Target, small ribosomal subunit protein bS6 from Methylibium petroleiphilum: MRHYEIVLLIHPDQSEQVPAMLERYKGLVTAAGGKVHRVEDWGRRQLAYLINKLAKAHYLCLNIECSKETLLELETGFKFNDAVLRHLTVVKSKAETAPSIMMKAVEREESRKAPQPQEAAA

Starting nanobody (VHH): QVQLQESGGGLVQAGGSLRLSCAASGGFSASDVFGWFRQAPGKEREFVAASNWLFGRTYYADSVRGRFTISRDNAKNTVYLEMNSLKPEDTAVYYCAAADPLSEPPRGVDDYDFWGQGTQVTVSS

The site spans a strand surface (Glu5, Trp42, Leu88, Val90), a loop (Leu47 to Tyr49) and a helix (Ile101, Met102). The nanobody's CDR1 lies across the strands and reaches Ile101, CDR2 runs from Leu88 to the loop, and CDR3 meets Trp42 and the helix. Numbering is sequential along each chain, with no antibody scheme. All structures and binding changes here are computed, not measured. Each round mutates the best design so far, called the reference.

Round 1 introduces L54P, and the predicted complex is weaker. The binder's Leu54 in CDR2 packs against target Leu88, whereas the proline variant has no reliable pose. Proline shortens the side chain's reach and constrains the backbone, and either could matter.

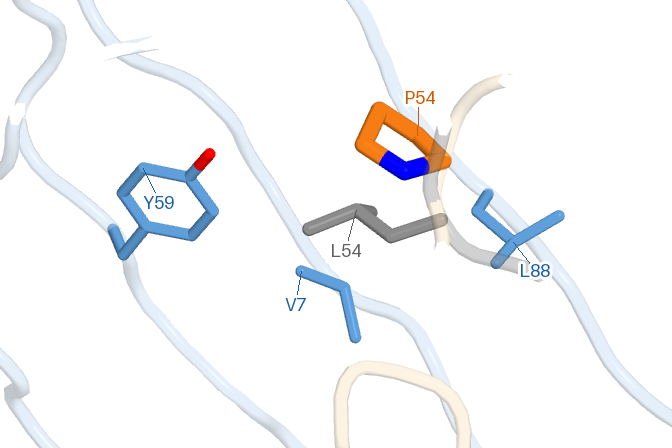
L54P near target Val7, Tyr59 and Leu88, with the old side chain gray, the new one orange and target residues blue. Throughout, dashed lines are the polar contacts of just the one model drawn; the text goes by what most predictions agree on, which may be fewer bonds.

In round 2, G27L is detrimental to predicted binding. The binder's Gly27 in CDR1 makes a backbone-to-backbone hydrogen bond with target Ile101, and with leucine the complex cannot be placed confidently. Such a close approach may favor glycine's small size and flexibility.

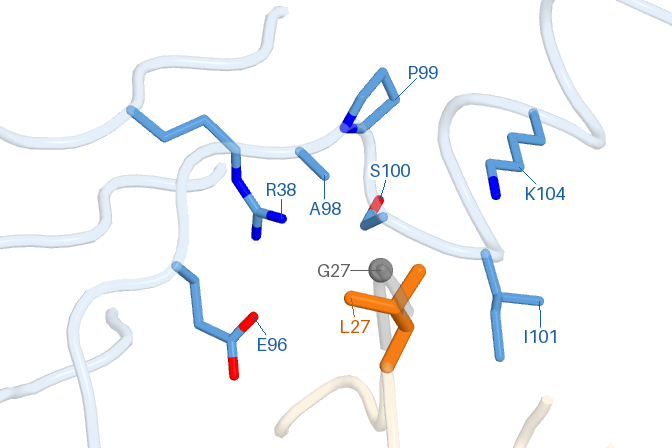
G27L with target Pro99, Ser100, Ile101 and Lys104.

The F28E variant of round 3 is predicted to perform worse than the reference. The binder's Phe28 rests on target Ile101, and the glutamate version yields no trustworthy pose. A charged group is probably a poor substitute for the ring against a nonpolar partner.

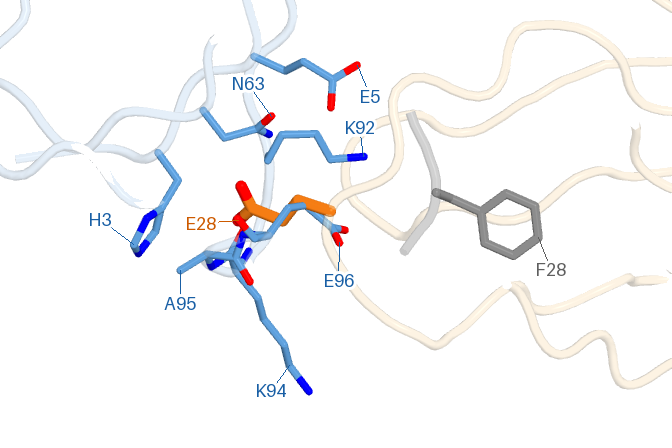
F28E laid onto the earlier design's pose, near target Glu5, Lys92 and Glu96.

With S31A in round 4, the modelled complex is tighter. The binder's Ser31 only grazes target Glu5 and Val7, while alanine packs against Trp42. Dropping the hydroxyl plausibly suits this largely nonpolar spot. The variant becomes the reference.

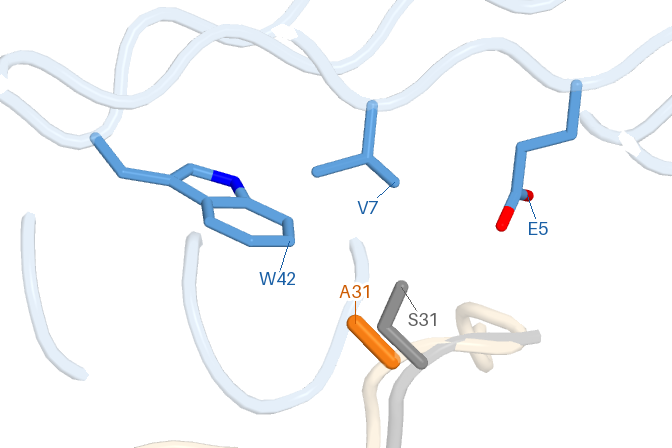
S31A beside target Glu5, Val7 and Trp42.

Round 5 tries L54G/F55Y, which is strongly detrimental to predicted binding. In the reference, Leu54 covers target Leu88 and Phe55 lies along target Leu47, Ala48 and Tyr49. No dependable pose remains once one side chain is removed and the other gains a hydroxyl, and the two effects cannot be separated.

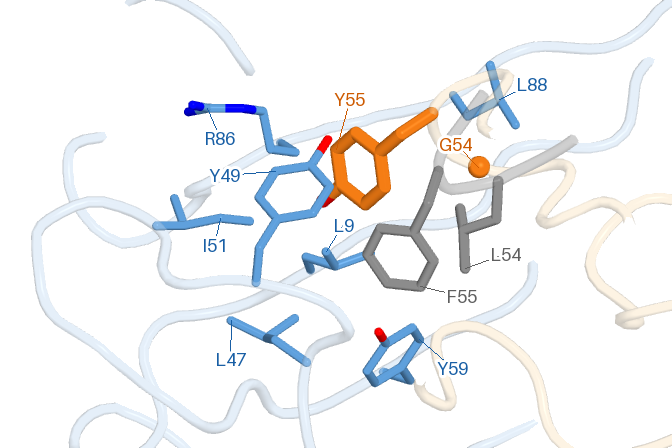
L54G/F55Y with target Leu47, Tyr49, Ile51 and Leu88.

In round 6, F55L/R57L is computed to perform far worse than the reference. Besides the Phe55 ring on the target loop, this replaces Arg57, which packs on and hydrogen-bonds to target Tyr49. Leucine offers neither an aromatic face nor a side-chain donor, which may explain why the pose becomes uncertain.

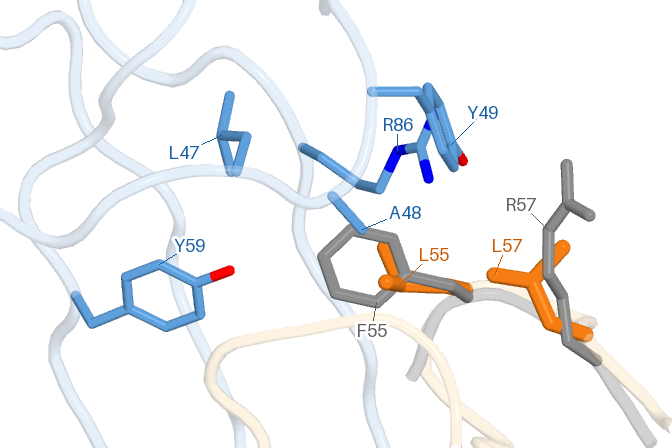
F55L/R57L near target Leu47, Ala48 and Tyr49.

When round 7 introduces D100N/F114L, the predicted complex is much weaker. Both positions are in CDR3 and face the target helix, Asp100 against Met102 and Phe114 against Ile101. The variant does not settle convincingly on the target. Losing the ring is a possible cause, but neither mutation is tested alone.

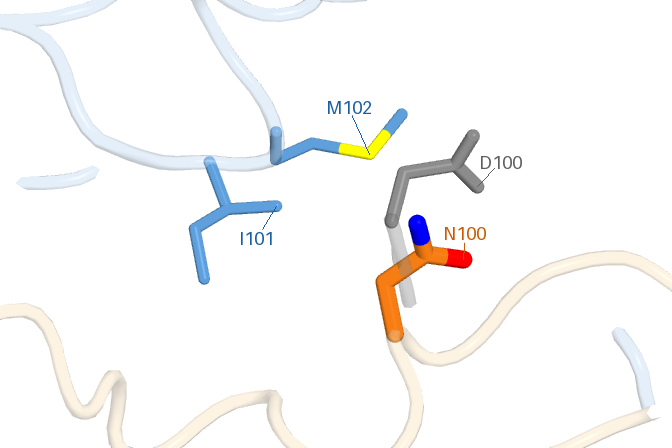
The D100N mutation beside target Ile101 and Met102.

For predicted binding, W53P in round 8 is detrimental. The binder's Trp53 packs on target Leu88 and Val90, while proline keeps no consistent contact. Binder Val2 gains packing on target Ile101, and the Leu54 backbone bonds to target Arg86, but these apparently do not make up for the tryptophan.

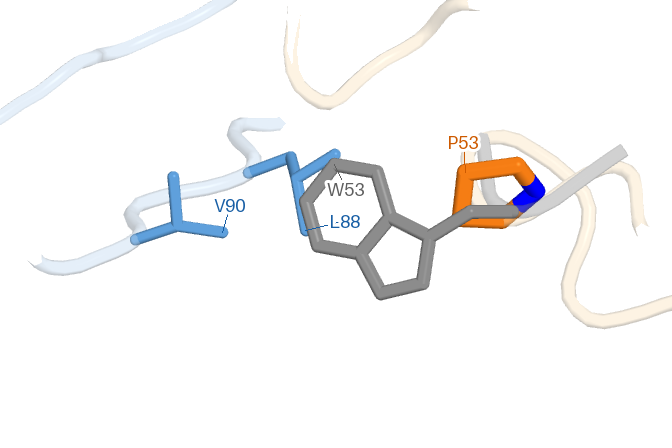
W53P with target Leu88 and Val90.

The D100V variant of round 9 is predicted to outperform the reference, and replaces it. Aspartate packs only on target Met102, while valine reaches Ile101 too, likely a better match for this hydrophobic helix face. Binder Val2 also meets Ile101, and Ser103 packs on target Ala48 and bonds to its backbone. Meanwhile Phe55 leaves Ala48, and Trp53 comes off Leu88 and Val90.

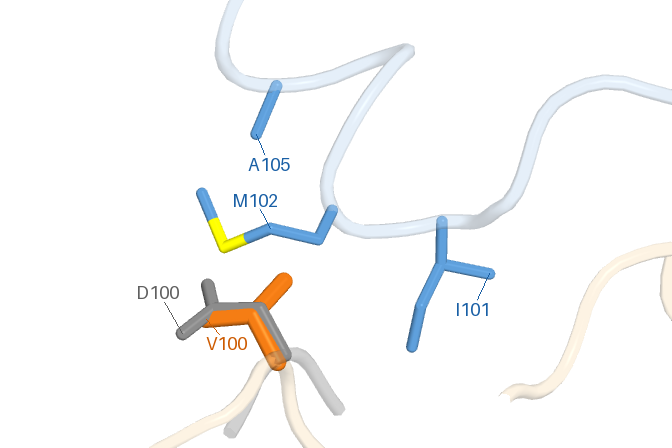
D100V against target Ile101, Met102 and Ala105.

With G26L/S29D in round 10, the modelled complex is far weaker. The binder's Gly26 merely brushes target Pro99 and Lys104, and Ser29 packs on Trp42. The variant has no credible pose. Aspartate near target Glu5 could be repelled, though added bulk at position 26 could equally be responsible.

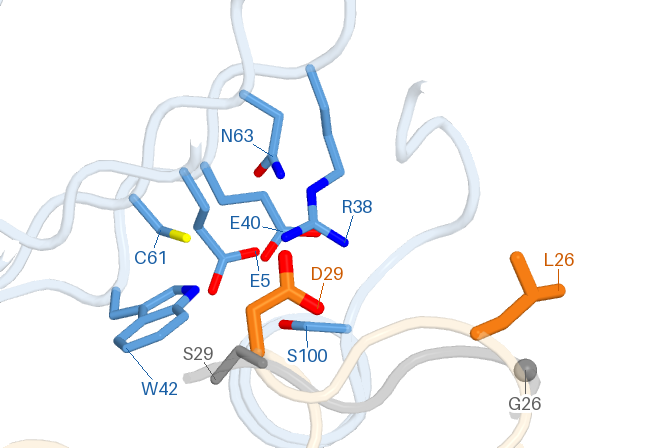
G26L/S29D laid onto the earlier design's pose, near target Glu5, Arg38 and Trp42.

In round 11, G27D is highly detrimental to predicted binding. As with leucine, the model cannot confidently dock the variant, so the backbone bond to target Ile101 is no longer assured. Poor results from both a nonpolar and a charged residue suggest that glycine itself matters.

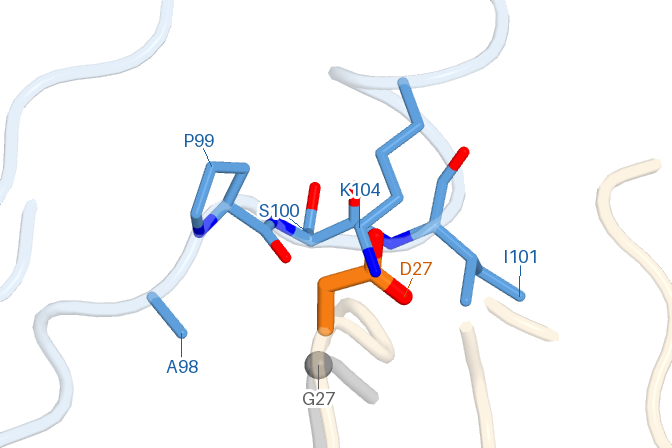
G27D laid onto the earlier design's pose, beside target Ser100, Ile101 and Lys104.

Round 12's A30T/A31L is expected to perform far worse than the reference. The binder's Ala30 packs on target Val90 and bonds through its backbone to Glu5, while Ala31 now sits against Val7 and Trp42. Enlarging both leaves no reliable pose, perhaps because CDR1 lies too close to the strands to accept more bulk.

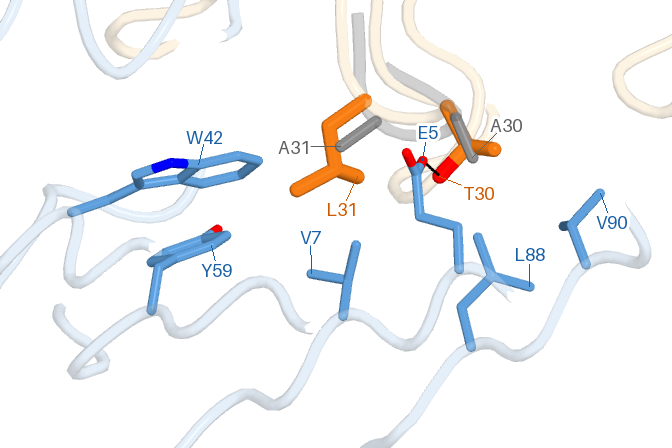
A30T/A31L among target Glu5, Val7, Trp42 and Val90.

When S29T/W53P is introduced in round 13, the predicted complex is much tighter, and this becomes the reference. Threonine keeps serine's packing on target Trp42, and Pro53 contacts target Leu88. Binder Leu54 gains target Tyr59, and the binder's own Tyr59 hydrogen-bonds to target Tyr49. Binder Asp32 and Phe55 lose target Ile101 and Leu9 respectively, and the Asn74 backbone loses its bond to target Lys92.

W53P alone hurt in round 8, but Trp53 has since lost its contacts, so replacing it may now cost less. Neither mutation is isolated on this background, so the gain belongs to the pair.

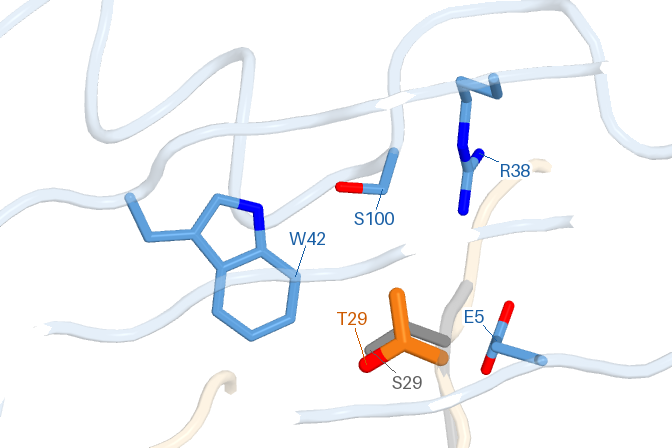
The S29T mutation near target Glu5, Arg38, Trp42 and Ser100.

Round 14 tests T29N/S103F, which is very detrimental to predicted binding. Asparagine still packs on target Trp42 and adds a hydrogen bond to Ser100. The binder's Ser103 had been resting on target Gln46, whereas phenylalanine hardly reaches Ala48, and binder Glu104 picks up target Tyr49. These contacts do not explain so large a drop.

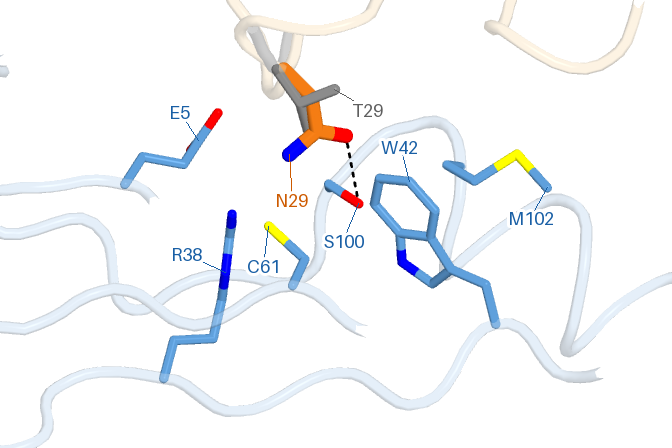
The T29N mutation with target Glu5, Trp42 and Ser100.

In round 15, F55K/Y59L is predicted to fall far short of the reference. Phe55 spans target Leu47, Ala48, Tyr49 and Ile51, but lysine retains only Tyr49. Leucine cannot make the hydrogen bond from binder Tyr59 to target Tyr49, and Arg57 slips off that residue too. The weakened hold on this loop probably accounts for the result.

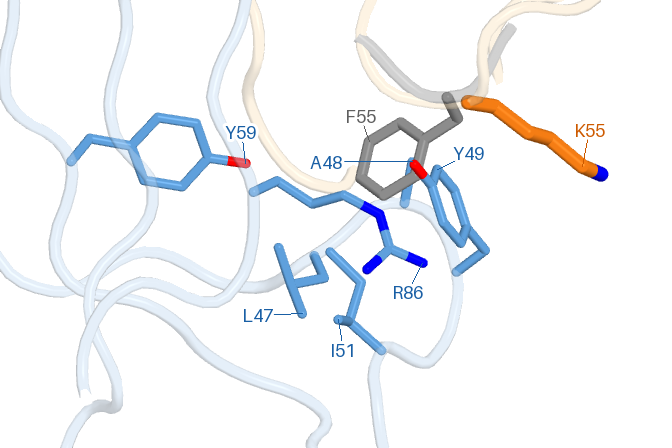
The F55K mutation beside target Leu47, Ala48, Tyr49 and Ile51.

With G27M/F114M in round 16, the computed complex is far weaker. Met27 preserves the backbone bond to target Ile101 and adds packing on Ile101 and Lys104, so a side chain can fit here. However, Met114 only skims Ile101, where phenylalanine packed, and Pro53 leaves target Leu88. Either the lost ring or a less favorable CDR1 shape could outweigh the new packing.

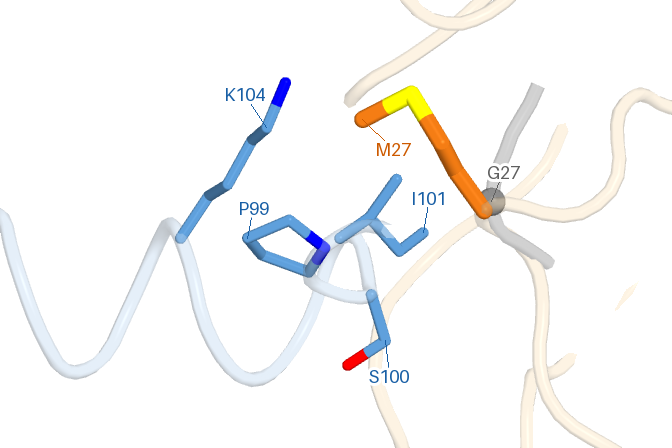
The G27M mutation near target Pro99, Ile101 and Lys104.

In round 17, E104L/P106Q is beneficial for predicted binding and is kept. The binder's Glu104 scarcely meets target Ala48, while leucine packs on Gln46 and Ala48. Pro106 has no lasting contact, and glutamine just grazes target Tyr49. Binder Leu102 also gains packing on target Met102. The added nonpolar contact is a plausible cause, although the two mutations are only tested together.

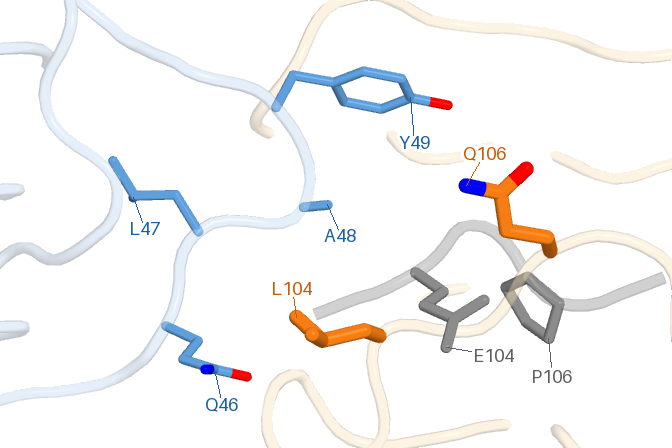
E104L/P106Q with target Gln46, Leu47, Ala48 and Tyr49.

The best design overall carries S29T/S31A/W53P/D100V/E104L/P106Q. It is predicted to bind far better than the start, with a confidently modelled interface.

Final sequence: QVQLQESGGGLVQAGGSLRLSCAASGGFTAADVFGWFRQAPGKEREFVAASNPLFGRTYYADSVRGRFTISRDNAKNTVYLEMNSLKPEDTAVYYCAAAVPLSLPQRGVDDYDFWGQGTQVTVSS

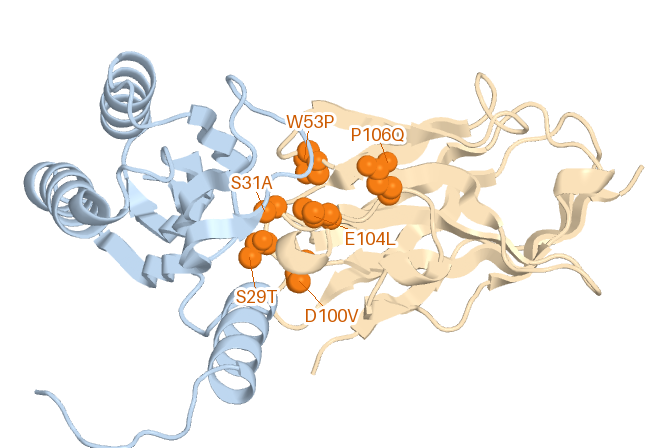
The final complex, with the target pale blue, the binder pale orange and side chains that differ from the start as orange spheres.

For this target, the predictions favor nonpolar cover on the Ile101/Met102 helix face, supplied by binder Phe28, Val100, Pro101, Leu102 and Phe114, with glycine at 27 making the backbone bond. Against the strands around target Trp42 they favor small residues, namely Thr29, Ala30 and Ala31. Binder Leu54 covers the hydrophobic patch at target Leu88, joined by Pro53, which helps only in combination. The target's Gln46 to Ile51 stretch is best served by an aromatic ring at binder position 55, Arg57 and a hydrogen-bonding Tyr59 at target Tyr49, and leucine at 104.

The predictions disfavor replacing binder Gly27, putting acidic residues at 27 to 29, enlarging 30 and 31 together, swapping Leu54 for proline or glycine, and giving up the phenylalanines at 28, 55 and 114. Several of these warnings rest on paired mutations, so they are less certain for any single position.